Interviewer: The target is aminopyrimidine aminohydrolase from Pseudomonadota: MTTRSDWNAWAASRESARITDWLREISEPDWSATVNHPLFDALAEGRLVGGDFAAYMVQDYGFVDPFTALIGHAIGHAPSMADRVVLGQFMGMLTSDENSTFQRTFDAFEVPASLREAPDYLPQTLAFRELLHDTGQGGDYAEILTVLVVTEWVYLEWALRVTRVDGLHPLMGEWIDLHDNPAFQEFVAWLRQRLDEEAAALDDTAFARMAERFRDTVAKERAFHDAVQPR

The starting nanobody, numbered sequentially along its chain, is: QVQLVESGGGLVQAGGSLRLSCTASGRTSSLNYVAWFRQAPGKEREFLATVDWDDGSTYYMDSVKGRFTISRDKGKNTVYLQMDSLKPEDTAVYYCTAAKFRFSAKYYWGQGTQVTVSS

Computed backbone of the complex, before any changes:
Amino acid sequence: MTTRSDWNAWAASRESARITDWLREISEPDWSATVNHPLFDALAEGRLVGGDFAAYMVQDYGFVDPFTALIGHAIGHAPSMADRVVLGQFMGMLTSDENSTFQRTFDAFEVPASLREAPDYLPQTLAFRELLHDTGQGGDYAEILTVLVVTEWVYLEWALRVTRVDGLHPLMGEWIDLHDNPAFQEFVAWLRQRLDEEAAALDDTAFARMAERFRDTVAKERAFHDAVQPR
Amino acid sequence: QVQLVESGGGLVQAGGSLRLSCTASGRTSSLNYVAWFRQAPGKEREFLATVDWDDGSTYYMDSVKGRFTISRDKGKNTVYLQMDSLKPEDTAVYYCTAAKFRFSAKYYWGQGTQVTVSS
Repeated sequence: MTTRSDWNAWAASRESARITDWLREISEPDWSATVNHPLFDALAEGRLVGGDFAAYMVQDYGFVDPFTALIGHAIGHAPSMADRVVLGQFMGMLTSDENSTFQRTFDAFEVPASLREAPDYLPQTLAFRELLHDTGQGGDYAEILTVLVVTEWVYLEWALRVTRVDGLHPLMGEWIDLHDNPAFQEFVAWLRQRLDEEAAALDDTAFARMAERFRDTVAKERAFHDAVQPR
Repeated sequence: QVQLVESGGGLVQAGGSLRLSCTASGRTSSLNYVAWFRQAPGKEREFLATVDWDDGSTYYMDSVKGRFTISRDKGKNTVYLQMDSLKPEDTAVYYCTAAKFRFSAKYYWGQGTQVTVSS
């Protein structure tokens, strides 16, 4: 059975089958393990102490540089100005509101300058940074969209799922706000529809590579959150 | 301050049509992002369609493409959602939203208008 034939079989019993719904399903249990990760519950419920939140954010900030570069590659390889408008506006948010949230978190929790400038990245952080870099260097718009769909959709789903306690630290609340707002909901919806469209035009070899990259990215998301979870 | 006022919701039979309106008042000159969302009971809010306020270009989710049409009238500060071939699964509260640009810190929302599609 080819990867394309697996998709065709899955879709055949469904009236409005979407390739990205299938990609999510073949990424179980890693998908659910990431979206339901106890780290996010601890964050929202006020059980993640400030030092543990800061440690998580130091590692997660290690993705911002290669991720913004990946968005730059997406903009450059996009097939239309319409795609570039959406991606460019997202780049604006990454380099303003999101970057500011990291910097203010580092200030509020007194993260030393040495850790901000030269963090001791976990192996799982380094592996994810490598995925982001290699995907961008590959220069394939469908492959870039694949990684973006995973990274943003996972974050949307956990952020919509969690329930905040009253009095949550403002920066912890802001981290959730960045990922559960209507603009982000639109962006994830747009990314998914764009990947569904691009994927439909792929040959069988490229389709299989896309599916493997989707699963690999989900697995790396899970591995990162498992590794950064406080003990 | 910006206020968005929605109208045109109601009860309609499957296969029917409705036209929703959303009129903006106040300091509207800098608002370039305009969109329709909906939320069914027990479901997450869902993006449906957007229109570029300046050039009128549109984008639709596949779930509504070909059935729904977003448009705007700059002279009336109004955005419309023409909904045709309505299905029971279109039952939801429909919201318009506007902002300076996509990913703005501040979004303006209408109060929502209920659309109920009976089978």

Designer: None of these binders has been made or assayed, so every structure and binding effect here is a prediction.

Interviewer: What does the binder edit Trp53→Ser do?

Designer: Predicted binding is stronger. Neither side chain at this CDR2 position keeps steady contact with the target. The binder's Arg45 gains a backbone hydrogen bond to the target's Gln185, so any benefit of removing the bulky ring is probably indirect. This mutant becomes the parent sequence.

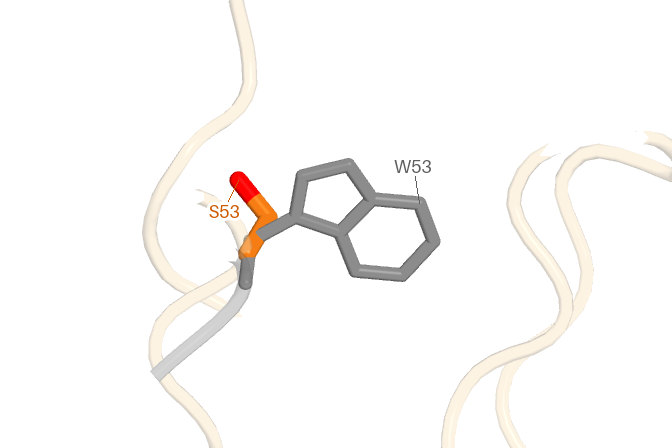
Trp53→Ser has no target residue near enough to draw; close-ups show the old side chain in gray, the new in orange and target residues in blue. These views use one predicted model apiece and draw its polar contacts as dashes; the discussion ignores those that don't recur across predictions.

Interviewer: And Arg102→Gly, in CDR3?

Designer: That is predicted to be severely damaging. Arginine hydrogen-bonds to the target's Gln89 and lies against its Glu186, forming a salt bridge. Glycine has no side chain to do either, and may also loosen the loop. The mutant cannot be placed on the target with confidence, and Arg102 stays.

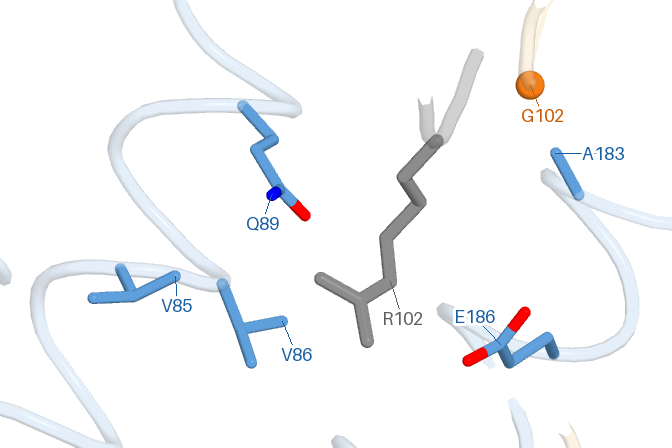
Arg102→Gly, with the target's Val85, Val86, Gln89, Ala183 and Glu186.

Interviewer: How does Tyr59→Ile fare?

Designer: It is expected to be a weaker binder. In CDR2, the tyrosine rests against the target's Trp190 and hydrogen-bonds to its Gln193. Isoleucine, with neither ring nor hydroxyl, only grazes the target's Val86 and Glu186, and the binder's Arg45 loses its hydrogen bond too. We keep the tyrosine.

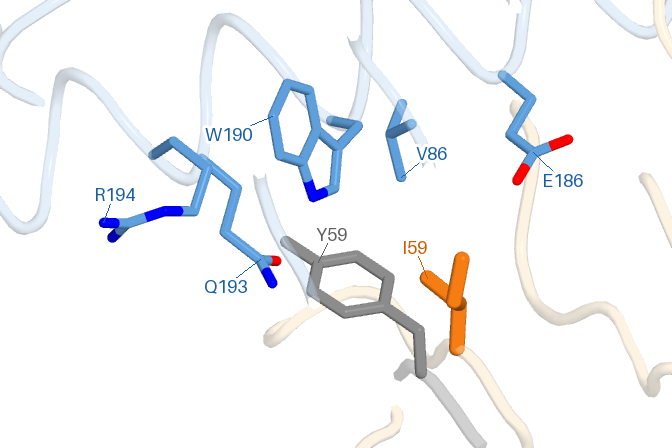
Tyr59→Ile, near the target's Val86, Glu186, Trp190 and Gln193.

Interviewer: What about Arg102→Asn together with Tyr107→Phe?

Designer: Predicted binding is much weaker. In the parent sequence, Arg102 engages the target's Gln89 and Glu186, while Tyr107, also in CDR3, covers its Pro182 and Ala183. The mutant has no reliable bound position to inspect. Short, neutral asparagine cannot form the salt bridge, a plausible cause, but the tyrosine's lost hydroxyl may matter as well. Neither edit is kept.

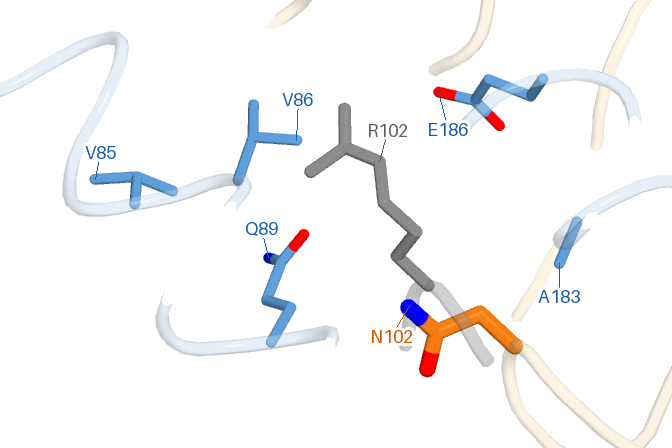
Arg102→Asn, beside the target's Gln89, Ala183 and Glu186.

Interviewer: Suppose we combine Phe101→Gly and Lys106→Glu.

Designer: The pair is predicted to be damaging. Neither CDR3 position touches the target steadily, before or after, though the hydrogen bond from the binder's Arg45 disappears. Altered loop flexibility or charge could be responsible, but the contacts don't settle it. The parent sequence is unchanged.

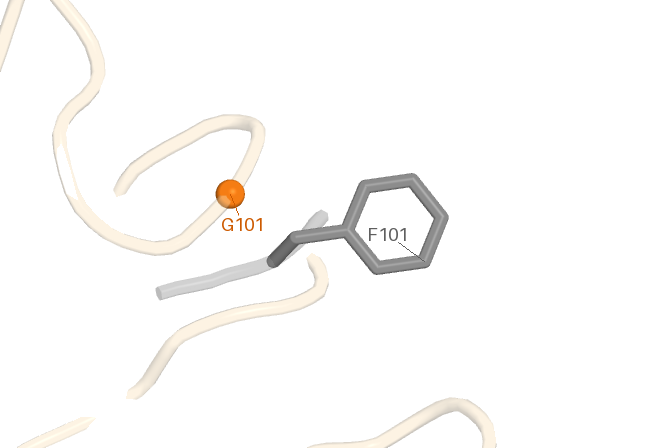
Phe101→Gly, with no target residue close enough to be drawn.

Interviewer: And Ser57→Phe with Phe101→Arg?

Designer: This mutant is expected to be a stronger binder. Ser57 in CDR2 has no lasting contact, whereas phenylalanine reaches Ala82 and Val86, a hydrophobic patch on a target helix. Position 101 still makes no steady contact. The binder's Thr50, Thr97 and Tyr107 also gain packing against the target's Glu186, Pro182 and Asn181, respectively. Covering the patch is an appealing explanation, but the edits arrive together, so neither can take the credit. Both enter the parent sequence.

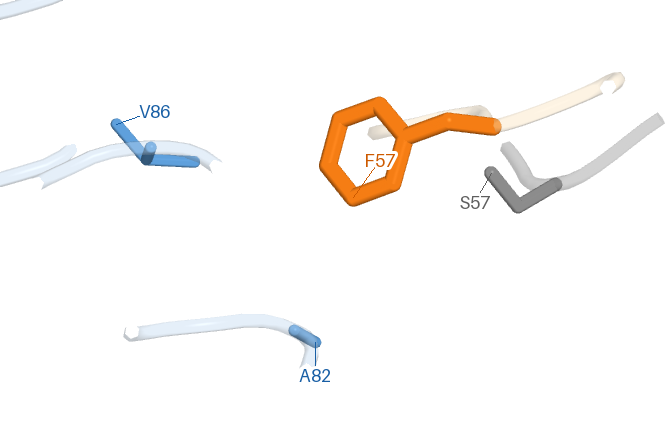
Ser57→Phe, with the target's Ala82 and Val86.

Interviewer: What happens with Phe57→Leu?

Designer: Predicted binding is weaker. Leucine touches the target's Val85 but gives up Ala82 and Val86. Hydrophobicity alone seems insufficient, and the longer, flat ring probably spans this patch better. Phe57 remains.

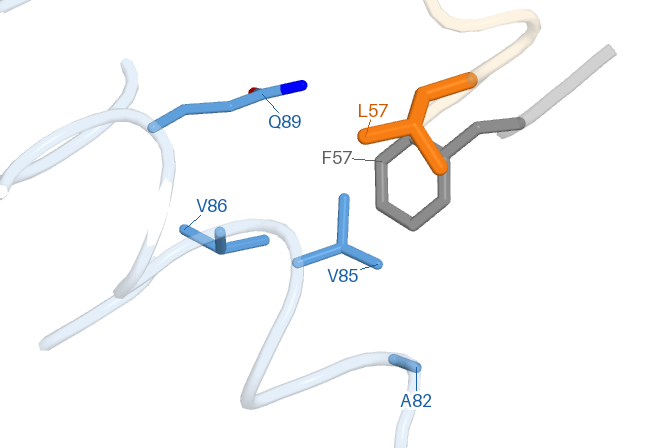
Phe57→Leu, against the target's Ala82, Val85 and Val86.

Interviewer: How about Thr50→Arg in CDR2?

Designer: Expect a far weaker binder. Threonine packs against the target's Glu186, and arginine keeps that contact while adding a salt bridge. However, the binder's Phe57 loses its hold on the target's Val86. The long side chain may crowd a spot where the binder's Arg102 already pairs with that glutamate. An extra salt bridge need not repay disturbed packing, and Thr50 stays.

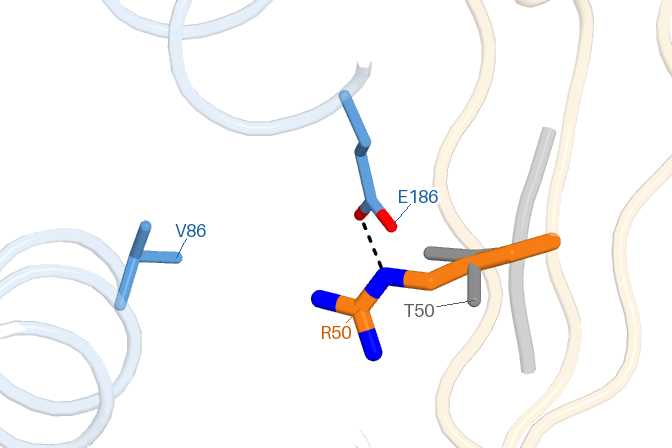
Thr50→Arg, with the target's Val86 and Glu186.

Interviewer: What comes of Arg102→Ser plus Phe103→Tyr?

Designer: Together they are predicted to be highly damaging. Serine hydrogen-bonds to the target's Asp97, in place of arginine's links to Gln89 and Glu186. Phe103 nestles among the target's Gln89, Phe90, Met93, Ala183 and Phe187. Tyrosine keeps the middle three and adds backbone hydrogen bonds to the target's Asp97 and Asn181, while the binder's Tyr33 picks up Ala183. The new contacts apparently don't compensate for the lost ones, though I can't divide the blame between the edits. Both are dropped.

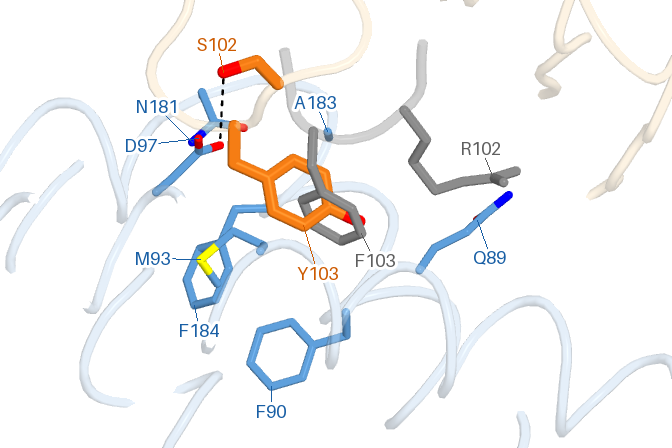
Arg102→Ser and Phe103→Tyr, among the target's Gln89, Phe90, Met93, Asp97, Asn181 and Ala183.

Interviewer: And Phe103→Arg by itself?

Designer: Predicted binding weakens. Of the ring's partners on the target, arginine retains only Met93. The binder also loses hydrogen bonds from Tyr60 to the target's Gln193 and from Arg102 to its Gln89, along with Tyr107's packing on its Ala183. A charged group probably suits this largely hydrophobic pocket poorly, so the parent sequence keeps Phe103.

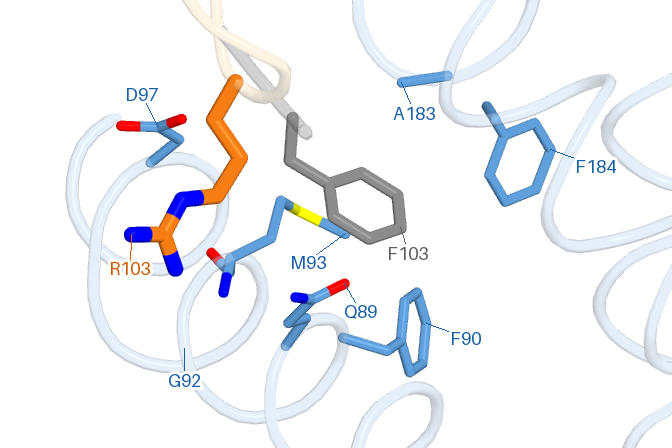
Phe103→Arg, near the target's Gln89, Phe90, Met93 and Ala183.

Interviewer: What does Asp52→Leu do?

Designer: It is predicted to be advantageous. The CDR2 aspartate has no steady contact, and leucine only brushes the target's Gln89, while the binder's Tyr33 gains packing on the target's Ala183. Removing a negative charge may help on a surface that carries Glu186, or leucine may settle the neighboring loops, but the contacts explain little. Leu52 joins the parent sequence.

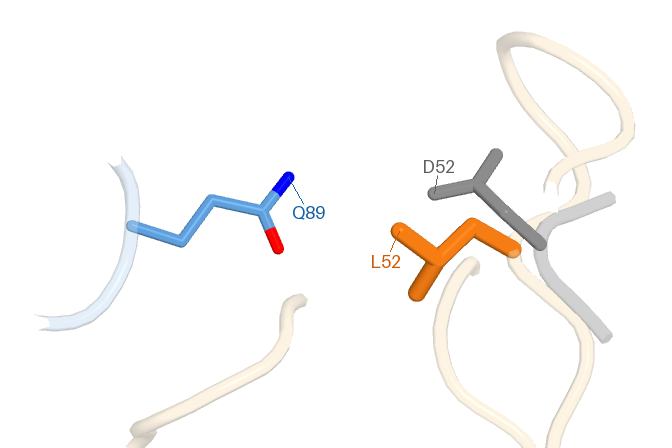
Asp52→Leu, beside the target's Gln89.

Interviewer: How does Tyr59→His compare?

Designer: That mutant is expected to be a weaker binder. Histidine still meets the target's Trp190, but it packs against and hydrogen-bonds to Glu186, leaving Gln193. The binder's Met61 loses contact with Gln193 too. Since isoleucine also misses that glutamine, tyrosine's value likely lies in reaching both Trp190 and Gln193. It stays.

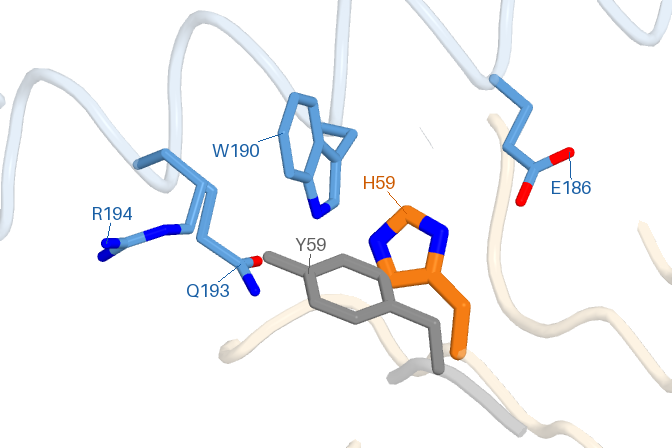
Tyr59→His, with the target's Glu186, Trp190 and Gln193.

Interviewer: What about Phe103→Met?

Designer: Predicted binding is much weaker. Methionine keeps the target's Phe90, Met93 and Ala183 but misses Gln89 and Phe187. The binder's Asp62 gains a hydrogen bond to the target's Gln193, yet Tyr33 loses its packing on the target's Glu186, and Phe57 slips off Ala82 and Val86. The rigid ring may both fill the pocket and position the rest of the binder. We retain Phe103.

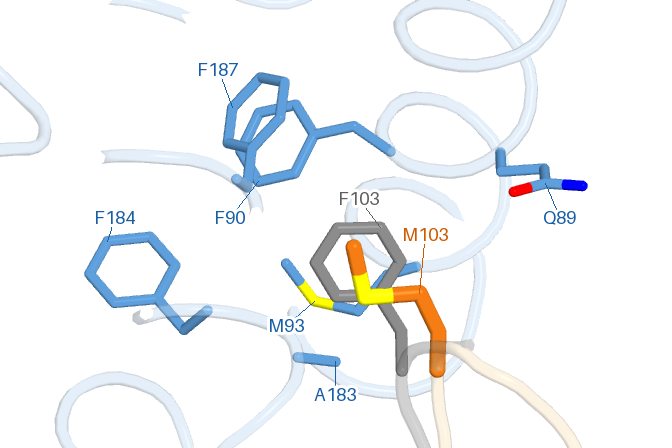
Phe103→Met, among the target's Gln89, Phe90, Met93, Ala183 and Phe187.

Interviewer: And Tyr107→Thr?

Designer: It is predicted to be very damaging. Tyrosine lies across the target's Asn181, Pro182 and Ala183 and hydrogen-bonds to Asn181. Threonine touches only Pro182. It has a hydroxyl too, but presumably lacks the reach and breadth to cover this stretch, so it is not kept.

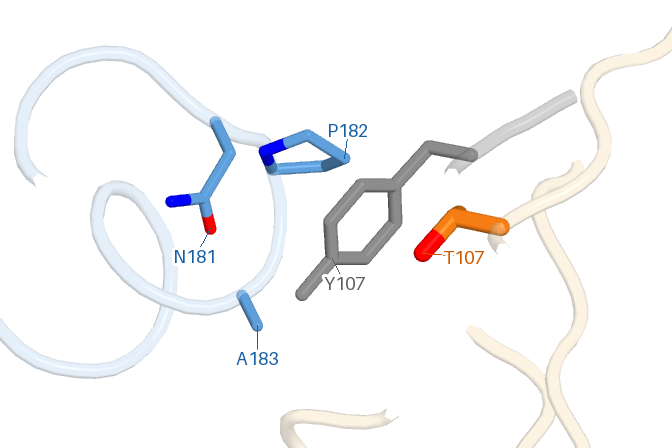
Tyr107→Thr, with the target's Asn181, Pro182 and Ala183.

Interviewer: Which design comes out best overall?

Designer: The one carrying Asp52→Leu, Trp53→Ser, Ser57→Phe and Phe101→Arg. Its predicted binding is far stronger than the starting nanobody's, and its interface is modelled with confidence.

Its sequence is: QVQLVESGGGLVQAGGSLRLSCTASGRTSSLNYVAWFRQAPGKEREFLATVLSDDGFTYYMDSVKGRFTISRDKGKNTVYLQMDSLKPEDTAVYYCTAAKRRFSAKYYWGQGTQVTVSS

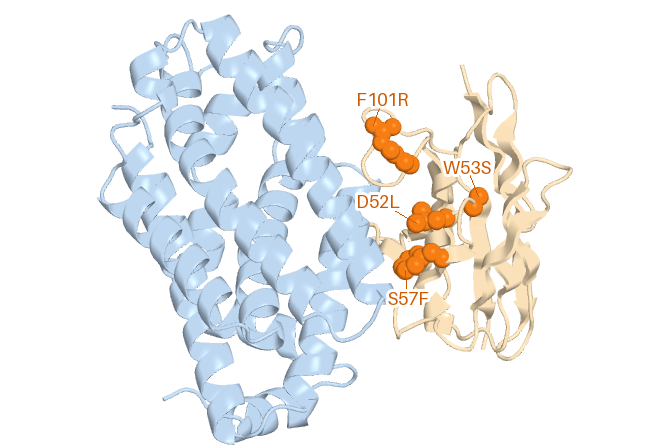
The final complex, with the target in pale blue, the binder in pale orange and side chains that differ from the start as orange spheres.

Interviewer: So what does this target want from a binder?

Designer: In CDR3, the predictions favor arginine at 102 for the target's Gln89 and Glu186, phenylalanine at 103 for the pocket around Phe90, Met93 and Phe187, and tyrosine at 107 across Asn181 to Ala183. In CDR2, they favor phenylalanine at 57 over the target's Ala82, Val85 and Val86, and tyrosine at 59 reaching Trp190 and Gln193. At the margins, they prefer leucine to aspartate at 52 and serine to tryptophan at 53.

The binder's Tyr33 and framework residues, including Phe37, Phe47, Tyr60 to Asp62 and Trp109, supply further contacts along the target helix running from Pro182 past Gln193, though no edit probes them.

The predictions argue against shortening Arg102, replacing the contacting aromatic rings with smaller or more flexible side chains, putting charge into the hydrophobic pocket, or adding a salt bridge from position 50 at the cost of nearby packing.